The target is a proteinase inhibitor I42 chagasin domain-containing protein from Methanosarcina.

Target sequence: MQELEVLPPINAAVGEIFEISIPSNPSSTGYNCLLSEMPSCVYFVESTYVPDEPTIPGKGGTSNFKFVAVESGNGPIIFHSVKFSQPLDILEPTPMQQRFVIVE

Starting nanobody, numbered sequentially along the chain: QVKLEESGGGLVQAGRSLRLSCAASEHISSDYLMGWFRQAPGKERESVAVILESKGIRSYADSVKGRFTISRDNAKKTLYLQMNSLKPEDTAVYYCAAMKRNSIGFGSWGQGTQVTVSS

Folding the sequences together gives this model.
Amino acid sequence: MQELEVLPPINAAVGEIFEISIPSNPSSTGYNCLLSEMPSCVYFVESTYVPDEPTIPGKGGTSNFKFVAVESGNGPIIFHSVKFSQPLDILEPTPMQQRFVIVE
Amino acid sequence: QVKLEESGGGLVQAGRSLRLSCAASEHISSDYLMGWFRQAPGKERESVAVILESKGIRSYADSVKGRFTISRDNAKKTLYLQMNSLKPEDTAVYYCAAMKRNSIGFGSWGQGTQVTVSS
């Protein structure tokens, strides 16, 4: 299990689109990366999952989260690792990444 | 609760232009993020352009910058996407969507309009 790295803040200008990329392996682990908090100075636009190449069972990928900076401000963008069960239930959310954003 | 309906799609030759319209059933606050998304067969839906009227923000995917323009007409409750210099890669179903401030997802979506660009 990798420990969360401390990364420098994201600096964005108002109107700028930026992405946060998080390695993930939901097909092997059952854990998905879920956006859980963000400051009011950004809007969440979309997320995508890009499998690593070559695409094979159990090989992970990258979860990409796209945001647009909309006003001056700052704060944390927080992601949790969440396992969904069958039947569907949210199990043991685990902090996965926190990335501080500064919008000027 | 807000209903969105796209129109203006069709078949068009590469290099030509189309203008998509998205009619809203009611006024949408200027603090909503509105946008156009597209989905090509076998691909995930992707953002094309977003507009936040209250902040004067218009932002575009790199693949469409300089060719597409998003705009909003509040009197007509309509969102537009002007698509110039169309390429076959722009072939997709185009959706409009709206999202409240501080939401973690677009809560209102249209049913989509097909754009097909022939070479």

Nothing here is measured experimentally; all structures and binding effects are computational predictions.

The first candidate carries L33E in CDR1, and the predicted outcome for engagement of the target is a loss. The binder's Leu33 packs against Tyr43 and Val68 of the target, whereas the glutamate variant has no reliable bound model. A charge is probably hard to accommodate against these largely nonpolar side chains. The starting sequence remains the working design.

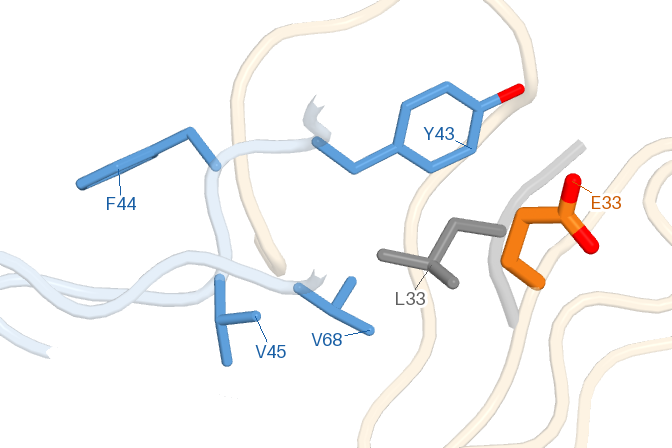
L33E beside target Tyr43, Phe44, Val45 and Val68, with the old side chain gray, the new one orange and the target's residues blue. The close-ups each come from a single predicted structure, whose polar contacts are dashed; the text follows the consensus of the predictions, so the two can differ.

Together, L33Y, V50I and F106L leave the nanobody a much weaker predicted binder. In the working design, Leu33 rests on target Tyr43 and Val68, Val50 grazes target Val45, and Phe106 sits against that same valine. The variant cannot be placed with confidence. Reshaping several neighboring hydrophobic contacts may spoil the fit, but no single mutation can be blamed, and none is kept.

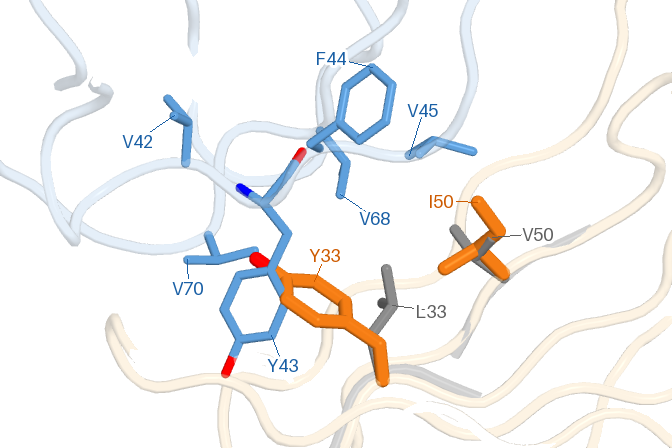
L33Y and V50I, overlaid on the earlier pose, near target Tyr43, Val45, Val68 and Val70.

Introducing I57R, N102P and S103M sharply lowers the predicted affinity. The binder's Ile57 lies against target Val14, Gly15 and Val70, while Asn102 and Ser103 in CDR3 only skim the surface. No dependable complex emerges for the variant. Arginine brings charge to a nonpolar patch and proline restricts the loop backbone, and either could be responsible. All three are dropped.

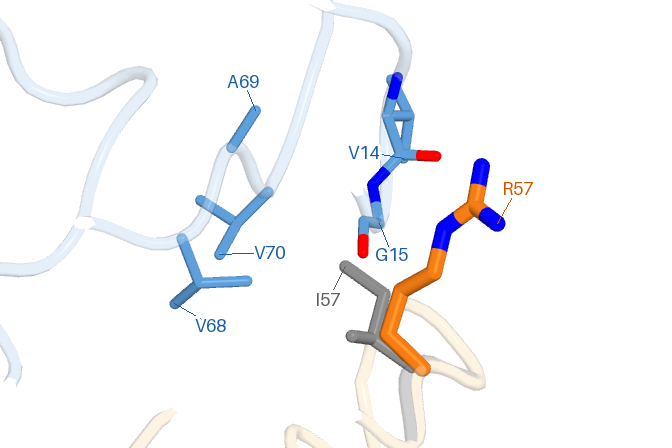
I57R, overlaid on the earlier pose, with target Val14, Gly15 and Val70.

Predicted affinity following I104F turns out higher. Isoleucine at this CDR3 position packs only on target Leu35, and phenylalanine keeps that contact while extending over Ser36, Glu37 and Met38. The broad, flat ring seems to cover a stretch of surface that the compact isoleucine cannot reach. This candidate becomes the working design.

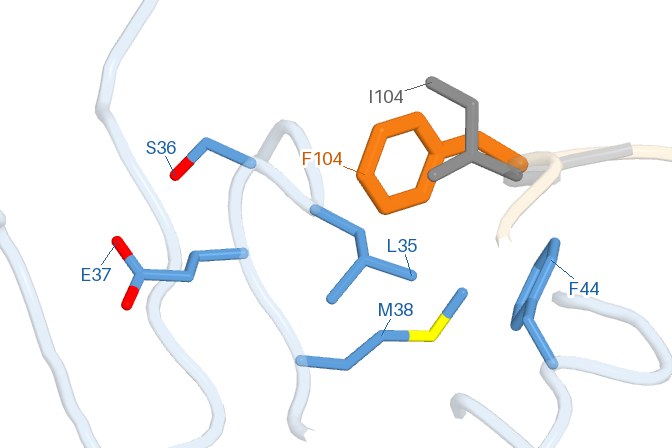
I104F with target Leu35, Ser36, Glu37 and Met38.

Between the working design and a candidate with D31E, L52F and N102R, neither is clearly the better predicted binder. Binder residue 31 still hydrogen-bonds to target Tyr43 through its backbone, and Phe52 covers target Tyr43 and Val70 as leucine does. Arg102 settles against target Ser40, and the binder's Arg101 gains hydrogen bonds to Ser40 and Tyr43. However, binder Lys55 loses its packing and salt bridge with target Glu71. The gains and losses may cancel, and the working design stands.

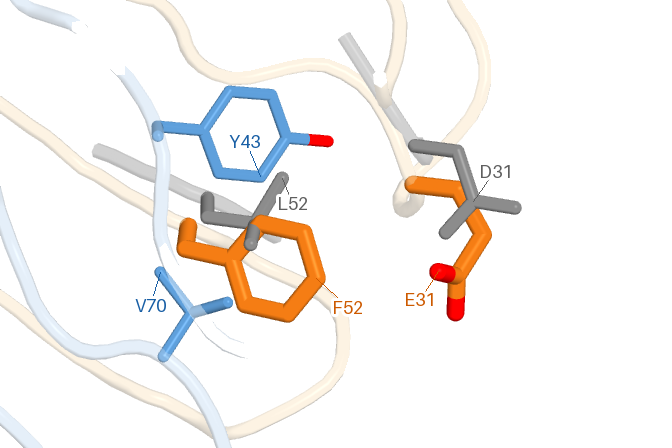
L52F and D31E beside target Tyr43 and Val70.

With L52H, M99A and F104P, the computed outcome for target engagement is a large loss. His52 adds a hydrogen bond to target Tyr43 but gives up leucine's contact with Val70. Ala99 hardly reaches Tyr43, on which methionine packs. Pro104 abandons the target's Leu35 to Met38 stretch and merely brushes Phe44. The new hydrogen bond apparently cannot make up for so much lost packing, and the set is discarded.

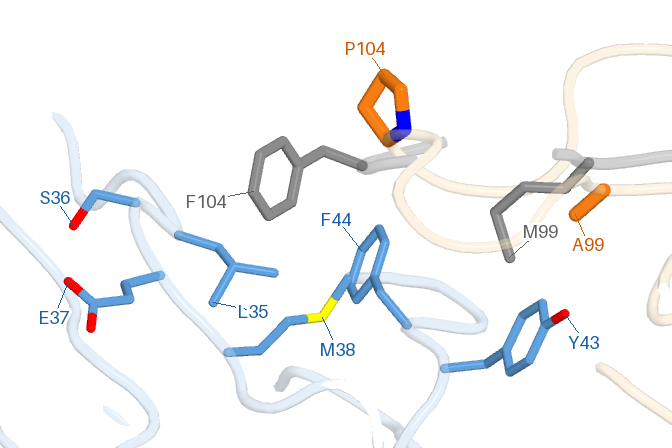
F104P and M99A with target Leu35 through Met38, Tyr43 and Phe44.

K55E, S59L and N102F leave the nanobody a far weaker binder in the prediction. The working design pairs Lys55 with target Glu71, while its Ser59 hydrogen-bonds to the backbone of target Gly15 and packs on Ile17. Asn102 makes only glancing contact. The variant's pose is uncertain, but glutamate would face a like charge and leucine has no hydroxyl for the hydrogen bond. These are plausible causes that the candidate does not separate, and it is set aside.

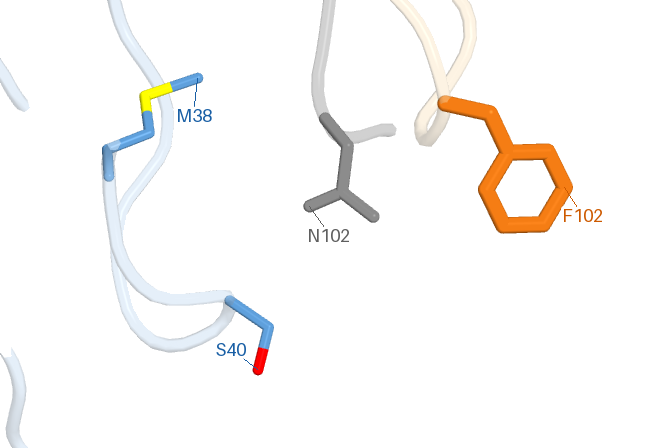
N102F, overlaid on the earlier pose, near target Met38 and Ser40.

Introducing F106Y keeps the predicted affinity about where it is. The ring still packs on target Val45, and tyrosine adds a hydrogen bond to that residue's backbone. Nearby, the binder's Met99 shifts from target Tyr43 to Phe44. The new bond may only repay the cost of taking a hydroxyl out of water. The working design retains Phe106.

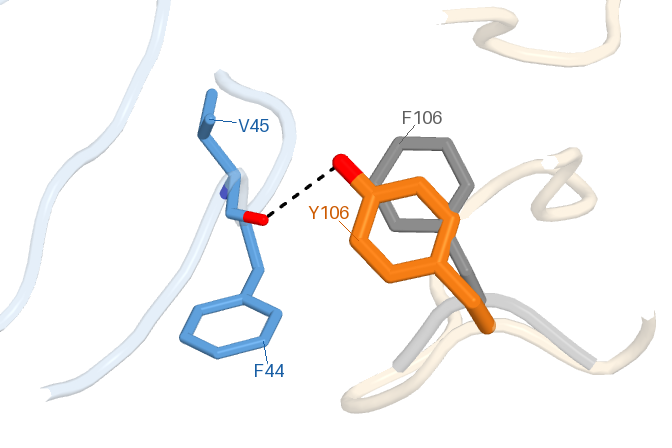
F106Y beside target Phe44 and Val45.

Modelled affinity following L33I turns out much lower. The binder's leucine touches both Tyr43 and Val68 of the target, but isoleucine holds only Tyr43. The two side chains are equal in size and similarly hydrophobic, so the difference points to shape: branching next to the backbone seems to suit this site poorly. Leu33 stays.

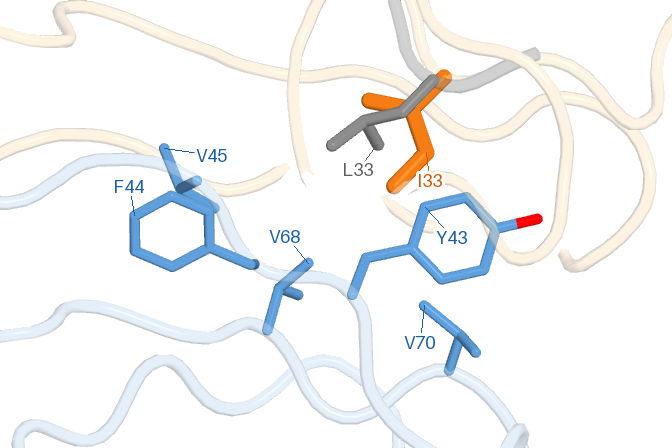
L33I with target Tyr43, Val68 and neighboring residues.

Of the working design and the I57L candidate, the better predicted binder is the working design. Leucine at this CDR2 position keeps the contacts with target Gly15 and Val70 but loses Val14. Here a branch close to the backbone may be preferable, whether for fitting the target or for supporting the binder's own local structure. The mutation is not adopted.

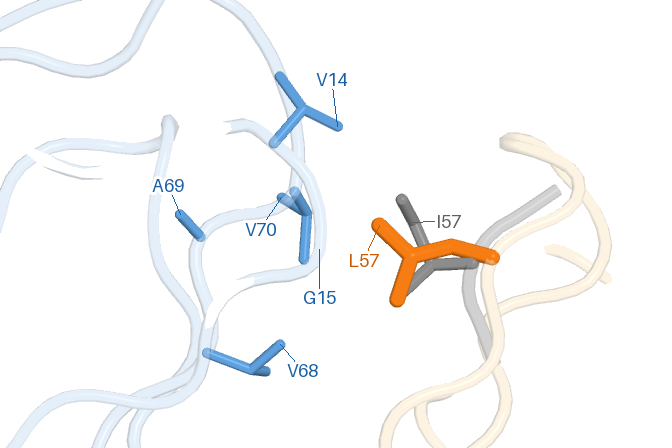
I57L near target Val14, Gly15 and Val70.

For V50L, L52N and S103D, the predicted effect on engagement is a loss. Leu50 reaches further than valine and packs on target Val45 and Val68. Asn52, though, loses target Val70 and scarcely meets Tyr43, while Asp103 remains peripheral. The binder's Ser47 also loses its hydrogen bond to target Lys66. Weaker hydrophobic contact at position 52 could outweigh the extra packing at 50, although neither is tested alone. The working design is unchanged.

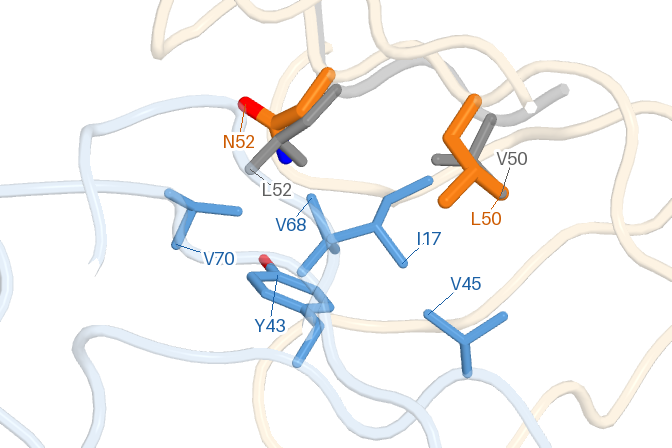
V50L and L52N with target Tyr43, Val45, Val68 and Val70.

F104L leaves the nanobody a weaker predicted binder. Leucine still meets target Leu35 and Met38, but no longer packs on Ser36 and Glu37 between them. Both leucine and isoleucine therefore fall short of phenylalanine here, which suggests that the breadth of the ring matters beyond its hydrophobicity. Phe104 is retained.

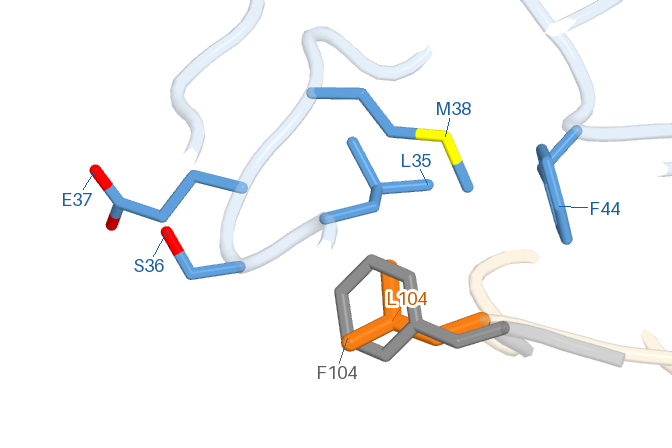
F104L with target Leu35, Ser36, Glu37 and Met38.

Introducing M99Q into CDR3 raises the computed affinity. Methionine packs on target Tyr43, and glutamine exchanges that contact for a hydrogen bond to the backbone of target Phe44. Its similar length and amide tip probably let it satisfy an exposed polar group on this strand, which methionine does poorly. The working design now carries M99Q along with I104F.

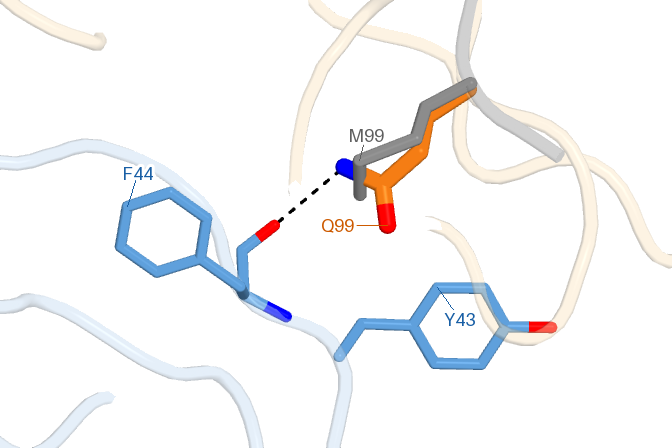
M99Q beside target Tyr43 and Phe44.

Predicted affinity following K100W turns out lower. The binder's Lys100 only brushes target Tyr43, and tryptophan finds no consistent partner. Elsewhere, binder Ser47 loses its hydrogen bond to target Lys66, and binder Ile57 slips off target Val14. The bulky ring may disturb CDR3 and shift the pose, but the local contacts do not explain the result. Lysine stays.

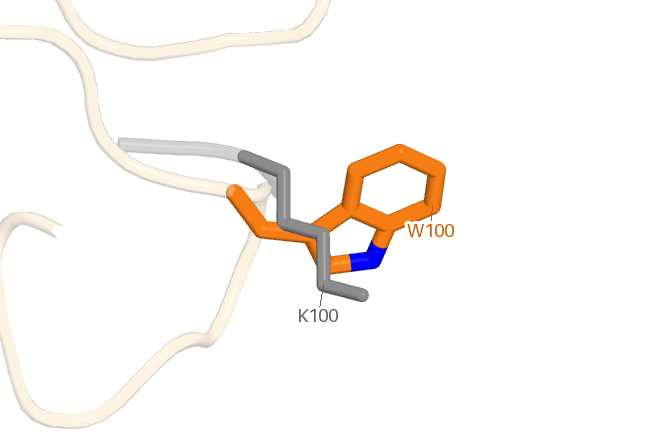
K100W, with no target residue close enough to be drawn.

Comparing the working design with the R101I candidate, neither is expected to bind appreciably better. The binder's Arg101 forms a salt bridge with target Glu71 in the starting model, but at this stage it only grazes Tyr43, and isoleucine does the same. The positive charge appears dispensable in this setting. With nothing gained, arginine remains.

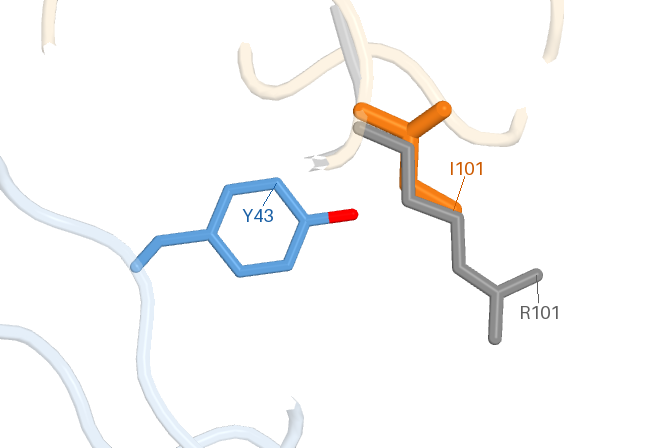
R101I beside target Tyr43.

The predicted outcome of F106V for target engagement is a loss. Phenylalanine packs on target Val45, whereas valine makes no lasting contact. The binder's Arg101 picks up a hydrogen bond to the backbone of target Ser40, evidently without compensating. Since tyrosine is tolerated at 106, the position seems to need the reach of a ring. The mutation is dropped.

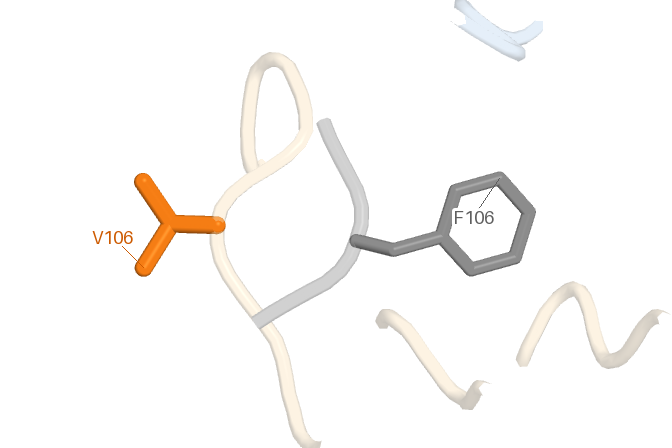
F106V, with the old binder overlaid on the new pose and no target residue near enough to be drawn.

D31E, I57P and S59K leave the nanobody a much weaker modelled binder. There is no trustworthy pose in which to follow the contacts of binder Asp31 with target Tyr43, Ile57 with Val14, Gly15 and Val70, or Ser59 with Gly15 and Ile17. D31E was tolerated in an earlier combination, so suspicion falls on the other two. Proline could distort the CDR2 backbone, and lysine may be too long for serine's place. None is carried forward.

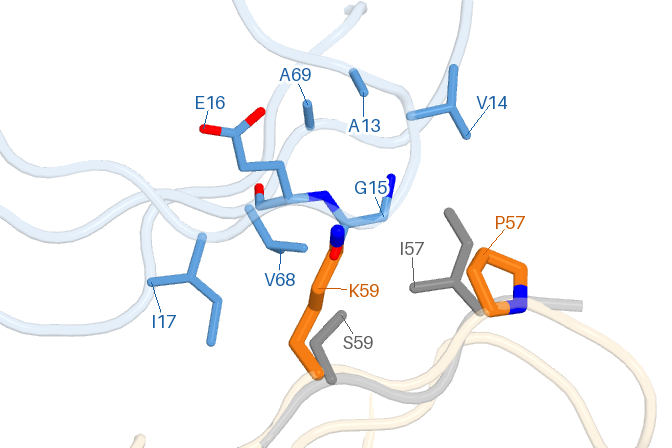
I57P and S59K, overlaid on the earlier pose, with target Val14, Gly15, Ile17 and Val68.

Introducing I57V, N102G and F106Y raises the predicted affinity. Val57 keeps isoleucine's branch near the backbone but packs only on target Val70, so contact with Val14 is apparently not essential. Gly102 barely reaches target Met38, and Tyr106 again packs on target Val45 and hydrogen-bonds to its backbone. In the binder's framework, Phe37 loses its packing on target Val45 and Glu46, and Ser47 its bond to Lys66. These contacts do not readily explain the gain. Glycine might ease the CDR3 conformation, but no mutation can be credited individually, and F106Y alone made little difference earlier. All three enter the working design.

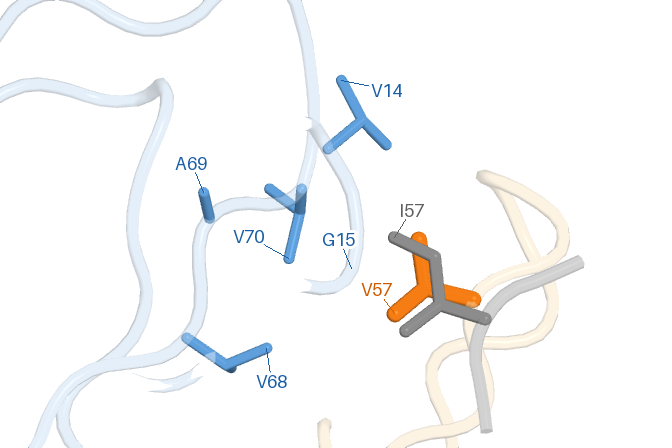
I57V near target Val14, Gly15 and Val70.

This is the best design overall, carrying I57V, M99Q, N102G, I104F and F106Y. It is predicted to bind far better than the starting nanobody, and its interface is modelled with confidence.

Final sequence: QVKLEESGGGLVQAGRSLRLSCAASEHISSDYLMGWFRQAPGKERESVAVILESKGVRSYADSVKGRFTISRDNAKKTLYLQMNSLKPEDTAVYYCAAQKRGSFGYGSWGQGTQVTVSS

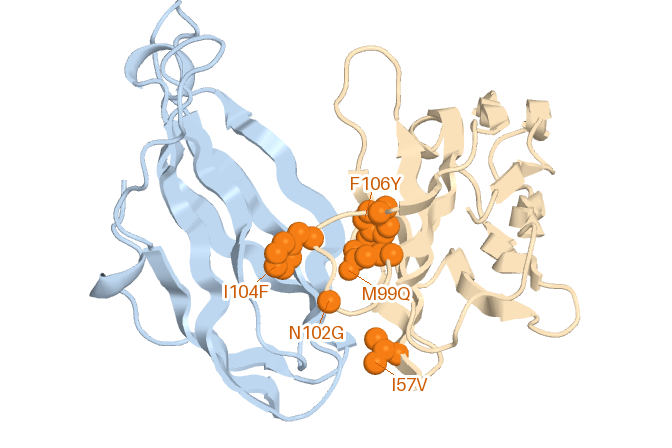
The whole final complex, with the target pale blue, the binder pale orange and the side chains that differ from the start as orange spheres.

The predictions favor a binder that covers the target's nonpolar patches with well-fitted side chains and hydrogen-bonds to the backbone beside them. They prefer leucine at binder position 33, against target Tyr43 and Val68, and a broad phenylalanine ring at 104, across target Leu35 to Met38. Position 106 calls for phenylalanine or tyrosine on target Val45. Toward target Val70, the better designs have leucine or phenylalanine at 52 and isoleucine or valine at 57.

Among polar contacts, the clearest predicted gain is binder Gln99 bonding to the backbone of target Phe44. The best design also keeps Ser59 on target Gly15, Ser47 on Glu46, Lys55 on Glu71 and the Asp31 backbone on Tyr43, though none of these is tested alone. Binder positions 101 and 102 appear more permissive.

The predictions argue against glutamate or isoleucine at 33, leucine at 57, aliphatic replacements for the rings at 104 and 106, and tryptophan at 100. Polar residues at 52, arginine or proline at 57, and larger side chains at 59 also warrant caution, although they fared poorly only in combination with other mutations.